Target, large ribosomal subunit protein eL31 from Nitrososphaerota: MSEVVLERIYTVPLGDAYEASRKRRAKKAINLLREFAQRHMKAEDVRISEGVNQLIWSRGAEKPPKKITVLMRKDKDGIVRVMLPGEVEREEKER

Starting antibody Fv: VH: QVQLVQSGAEVKKPGASVKVSCKAFGYTFTNGLLHWVRQAPGQGLEWVGWIDPDLGYTNYAQKFQGRVTMTRDTSISTAYMELSRLRSDDTAVYYCARFGTDPDSPELEIYWGQGTMVTVSS VL: DIQMTQSPSSVSASVGDRVTIACRASQSVGLQLNWYQQRPGKAPQLLIYAASNLKSGVPSRFSGSGSGTDFTLTINSLQPEDFATYYCQQSARLRLTFGGGTKLEIK

This is the structural model for those sequences.
Amino acid sequence: MSEVVLERIYTVPLGDAYEASRKRRAKKAINLLREFAQRHMKAEDVRISEGVNQLIWSRGAEKPPKKITVLMRKDKDGIVRVMLPGEVEREEKER
Amino acid sequence: QVQLVQSGAEVKKPGASVKVSCKAFGYTFTNGLLHWVRQAPGQGLEWVGWIDPDLGYTNYAQKFQGRVTMTRDTSISTAYMELSRLRSDDTAVYYCARFGTDPDSPELEIYWGQGTMVTVSS
Amino acid sequence: DIQMTQSPSSVSASVGDRVTIACRASQSVGLQLNWYQQRPGKAPQLLIYAASNLKSGVPSRFSGSGSGTDFTLTINSLQPEDFATYYCQQSARLRLTFGGGTKLEIK
């Protein structure tokens, strides 16, 4: 994993996901989160952690959260990882 | 508005423990991290650690690893920092502090509690 | 962790002087560097965020510059209320670190 150069915590609005058809709302929420990260962290390559993905899908496809607080981590190669704030402790221990 | 209100001053003997509280007002307590920072008399600012109030995860400065425990009670929007095996050089003002998480906030505003003086003496 | 080195540790100056305070990070923090002012008995107050942006209400005589590892706080035309202690702090990592502080004293 490349050296981290920026970390930010954002509360990301996901309510527009409910404009999608019921079965597609959680997927839309993931896409909204990715687009937010691309815009605010100025990156093309955005990777959503398993923890964030599971939280967004935790109530099924039709009921994603309308907002989510996430940590965004950008490395020197320009890759942004979107994760739950607590996931940073777990990743640091694996190093 | 956003406000962090801390518990009152404490006087402790070496070897004891202290638990400082920080109650949050004016924002969603589970959004974002709460940091603890201390300052010994006449000295600089020293980061102690952070807690994620939503999930309870913590991260501590190496100096405090094994002596500090940060917890929270989301039902009353309150964070706690407990420091054990106190010694005289733990005498300091302890602050809680929070950064804003609103993407529309231009400076990601930081808010400090008023500080809690902890004095460790024989 | 990123070590923050601040110099000088104190400076003695007169009203109207220009003062420059330096801050160096042990590794790059990009632009993620804040400056605080602290008066005795008070919590620190944010002056400058992201290296060069003044917080709302901060007088324009304060300015910040730098990127990467080397940063400067400049106070033009010191006023009596500017005599305080100043700290830099990196925010590029969630594990925050602070400079050792610079005490600005009246000559």

The site centres on target strand residues V5 to T11, flanked by K67 to R73 and by helices bearing F36, H40 and P85 to E92. At the start, heavy T101 and light A92 pair their backbones with target T11 and E7, respectively. Antibody residues are marked heavy or light, and each chain is numbered sequentially. All structures, and all effects of changes on binding, are computed rather than measured.

The first step, heavy L33A + heavy N59H, is predicted to be neutral, so the starting design remains the current lead. Packing against target I9 fades and a hydrogen bond to target E92 is lost. In the shifted pose, heavy W50 covers target I9, which may compensate.

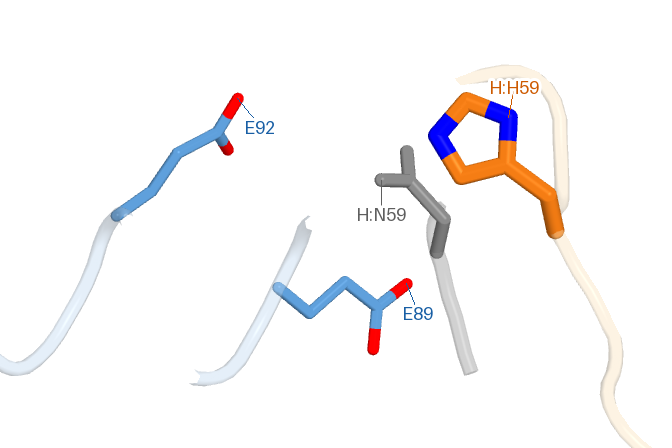
Heavy N59H near target E89 and E92, with the old side chain gray, the new one orange and target residues blue. Throughout, dashed lines are the polar contacts of just the one model drawn; a bond that most other predictions lack is treated as absent in the text.

Heavy L33K + light R95I is predicted to be strongly deleterious and is dropped. The variant cannot be placed reliably on the target. Light R95 only grazed target E92, whereas heavy L33 lay against target I9, a nonpolar neighbour that may tolerate lysine poorly.

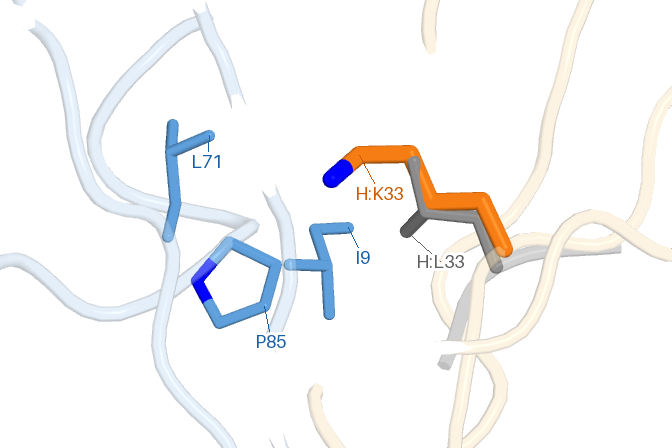
Heavy L33K, overlaid on the earlier pose, with target I9, L71 and P85.

Heavy N31D + light S91D is predicted to be beneficial and becomes the current lead. Heavy 31 trades a hydrogen bond to target T69 for a salt bridge with K67. Light 91 keeps its backbone bond to target R8 and adds a salt bridge. Both acids meet basic partners, so either could account for the gain.

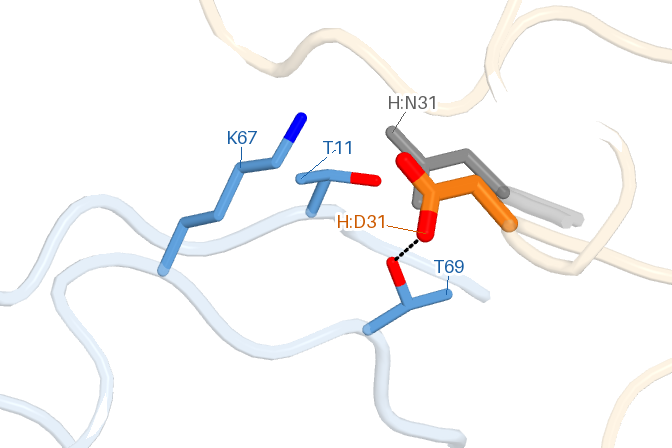
Heavy N31D with target T11, K67 and T69.

For heavy Y57S + light A92Y, the predicted effect is strongly beneficial, and both are carried forward. The serine largely releases target G86, while the tyrosine replaces a backbone bond to target E7 with packing against V4 and E7. The pose shifts, bringing heavy L33 onto target P85 and parting light D91 from target R8. The added aromatic surface may help, though neither change is tested alone.

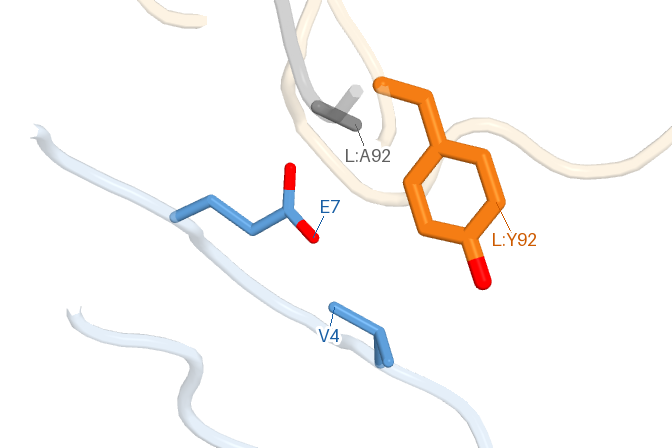
Light A92Y with target V4 and E7, the old binder overlaid on the new pose.

Light R93W + light L94I is predicted to be strongly deleterious, leaving no dependable model of the complex. In the current lead, light R93 forms a salt bridge with target E92 and rests on V88, while light L94 fits against target L71 and P85. Either lost charge or altered shape could be responsible.

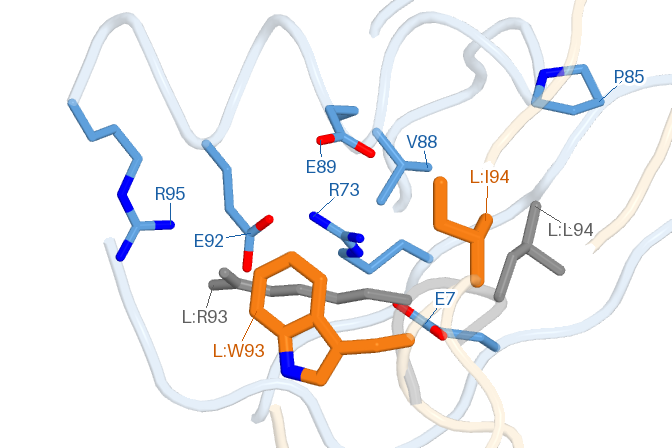
Light R93W + light L94I, overlaid on the earlier pose, with target E7, P85, V88 and E92.

A strongly deleterious effect is predicted for heavy T101W + light Q32V. The tryptophan loses threonine's hydrogen bonds to target T11 and pairs its backbone with I9 instead. The valine still covers target L6 and E7 but cannot reproduce glutamine's bond to the E7 backbone. Packing alone appears a poor substitute for these polar side chains.

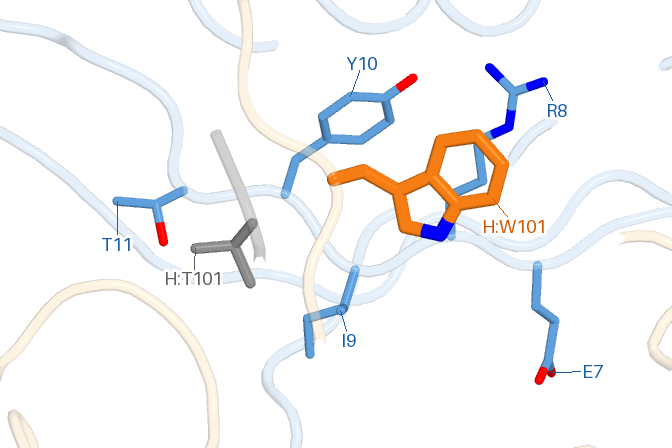
Heavy T101W along target E7 to T11.

Heavy S105W + light R93N is predicted to be strongly deleterious, and its placement is uncertain. Heavy S105 had no stable target contact, so losing the arginine's reach to target V88 and E92 is a plausible cause, though the bulky tryptophan may also disturb its loop.

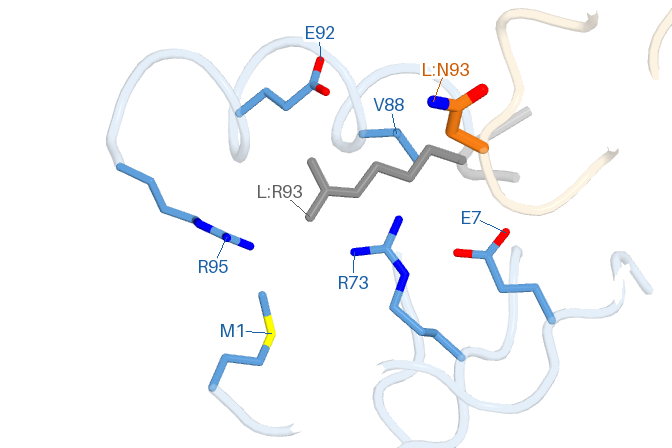
Light R93N, overlaid on the earlier pose, with target E7, R73, V88 and E92.

With heavy L55R + light R95G, the prediction is strongly deleterious, and no convincing pose emerges. Arginine brings charge to a position that lay against target L55 and L84. Light R95 had no lasting partner, but glycine could loosen the loop carrying light 92 to 94.

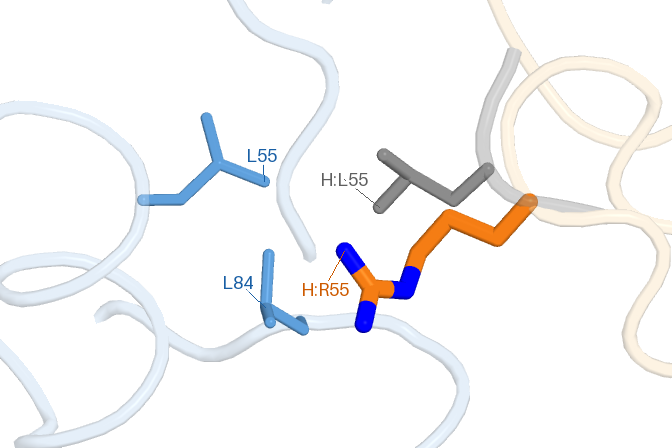
Heavy L55R with target L55 and L84.

Heavy L55I + heavy E107Q is predicted to be strongly deleterious. Isoleucine loses target L84 and only brushes target L55, suggesting that shape matters here as well as hydrophobicity. Heavy 107 makes no steady contact in either form, although an indirect effect of removing its charge remains possible.

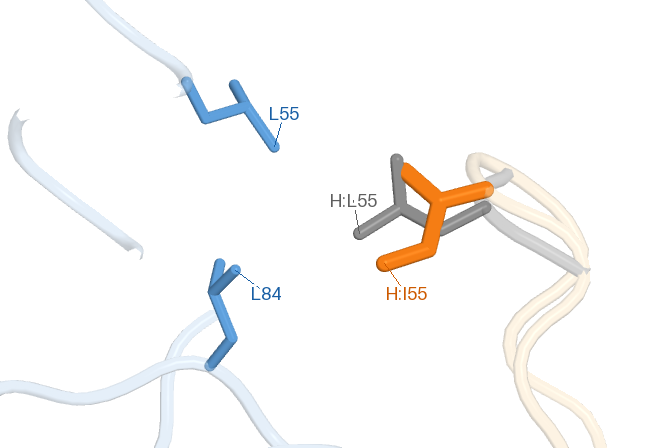
Heavy L55I with target L55 and L84.

The step to heavy G32E + light Y92L is predicted to be strongly deleterious. Leucine retains target V4 but loses the ring's packing against E7. Glutamate gains no firm contact, and heavy T101 lifts off target I9 and Y10, perhaps because replacing glycine rearranges the neighbouring loops.

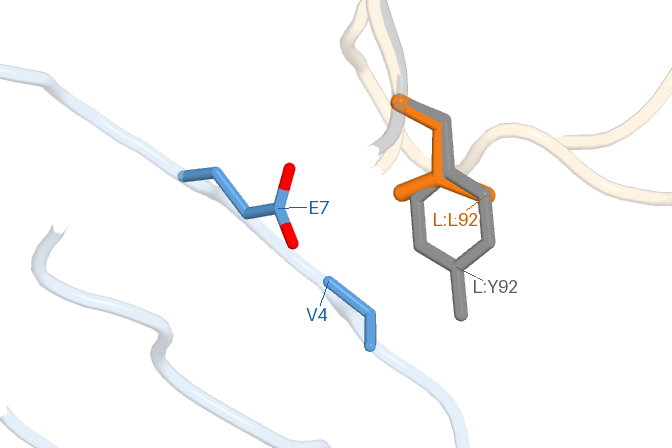
Light Y92L with target V4 and E7.

Heavy N59R + heavy P103Q is predicted to be neutral and is not retained. Arginine turns a glancing contact with target E89 into packing, while glutamine gives up proline's contact with target F36. The two effects may cancel.

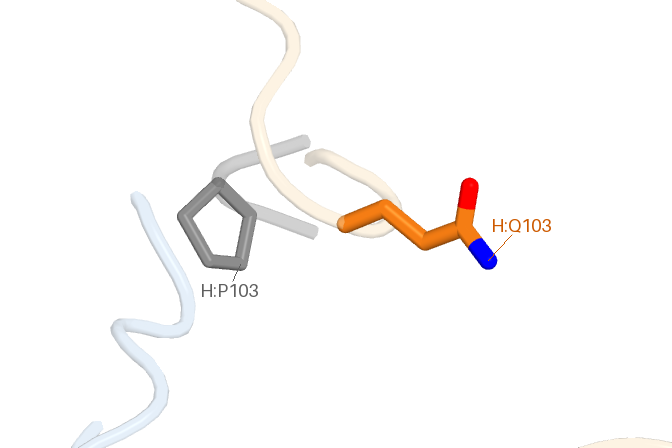
Heavy P103Q, with the old binder overlaid on the new pose.

Heavy P106D alone is predicted to be beneficial and joins the current lead. Where proline had no consistent partner, aspartate hydrogen-bonds to target Y10 and H40, both suitable donors for a carboxylate. These bonds probably explain the gain, though other contacts also change: heavy T30 bonds to target K67, heavy T101 pairs with the target I9 backbone, and heavy L55 leaves target L84.

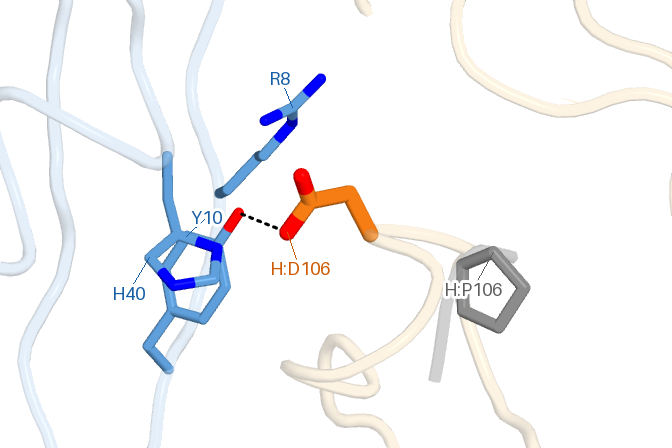
Heavy P106D with target R8, Y10 and H40.

Light R93S is predicted to be deleterious. Despite lying near the positive target residues R73 and R95, the arginine packs against R73, V88 and E92 and bonds to E7 through its backbone. Serine only skims target E89 and E92, so the lost contact seems to outweigh any relief of repulsion.

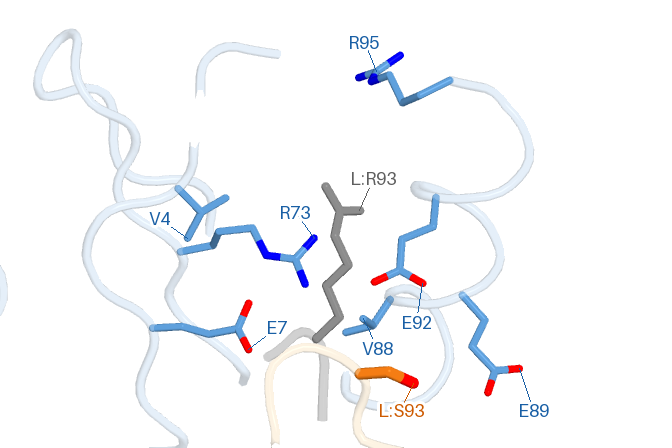
Light R93S with target R73, V88, E89 and E92.

For light R93H, the predicted effect is deleterious. Histidine touches and hydrogen-bonds to target E92 but loses R73, V88 and E7. As with serine, light S28 and light L31 lose their bonds to target E3 and V5, suggesting that the long arginine helps seat the light chain.

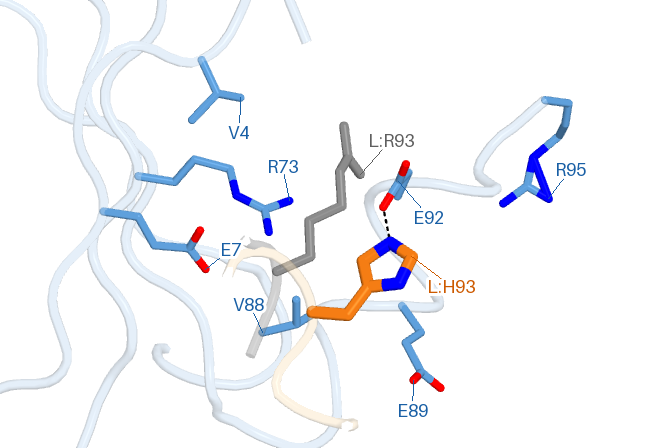
Light R93H with target E7, R73, V88 and E92.

Heavy T28D + light Y92R is predicted to be deleterious. The aspartate converts a marginal contact with target K67 into a salt bridge. The arginine keeps the packing against target V4 but sits near target R73, where repulsion may outweigh that bridge.

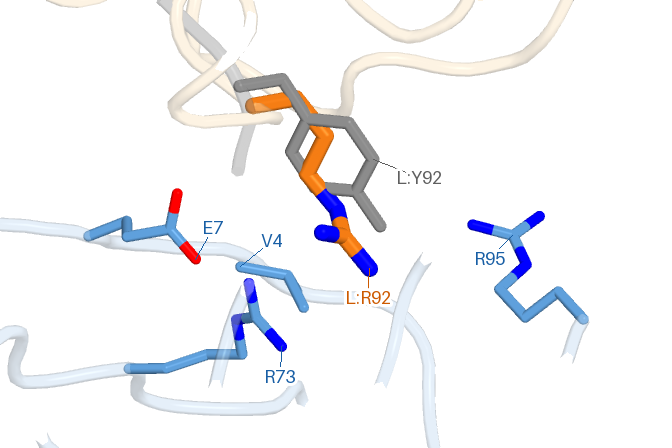
Light Y92R with target V4, E7, R73 and R95.

Heavy T28N is predicted to be neutral, and the current lead stands. Asparagine hydrogen-bonds to target K67, which threonine scarcely reached. Heavy T30 and heavy D31 already engage that lysine, so another partner may add little.

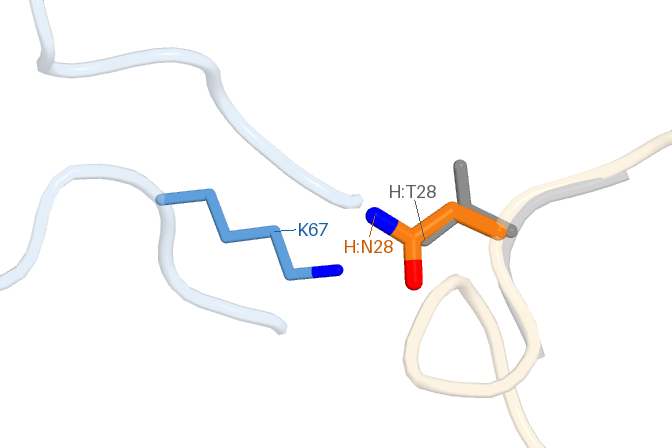
Heavy T28N with target K67.

The best design overall: VH: QVQLVQSGAEVKKPGASVKVSCKAFGYTFTDGLLHWVRQAPGQGLEWVGWIDPDLGSTNYAQKFQGRVTMTRDTSISTAYMELSRLRSDDTAVYYCARFGTDPDSDELEIYWGQGTMVTVSS VL: DIQMTQSPSSVSASVGDRVTIACRASQSVGLQLNWYQQRPGKAPQLLIYAASNLKSGVPSRFSGSGSGTDFTLTINSLQPEDFATYYCQQDYRLRLTFGGGTKLEIK

It carries heavy N31D + heavy Y57S + heavy P106D + light S91D + light A92Y. Its interface is modelled with confidence, and it is predicted to bind far better than the start.

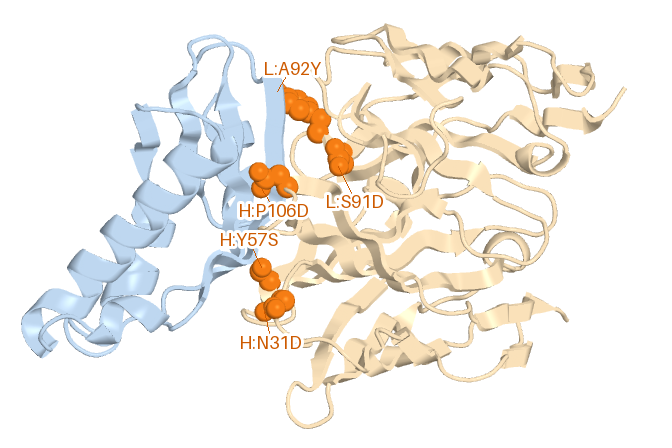
The final complex, with the target pale blue, the binder pale orange and side chains that differ from the start as orange spheres.

The predictions favor a binder that follows the target's N-terminal strand with hydrogen bonds, from light L31 and light Q32 to heavy T101 and heavy G32. They favor aspartate at heavy 106, facing target Y10 and H40, and arginine at light 93, reaching target V88 and E92. These two preferences rest on single changes.

Paired changes suggest an acid at heavy 31 beside target K67, tyrosine at light 92 over target V4 together with a small residue at heavy 57, and leucines at heavy 55 and light 94 against nonpolar target surface. The value of light D91 is unclear, since its salt bridge does not persist. The predictions argue against shortening light 93 and, less directly, against positive charge at heavy 33, heavy 55 or light 92, added bulk at heavy 32 or heavy 101, and loss of the polar side chain at light 32.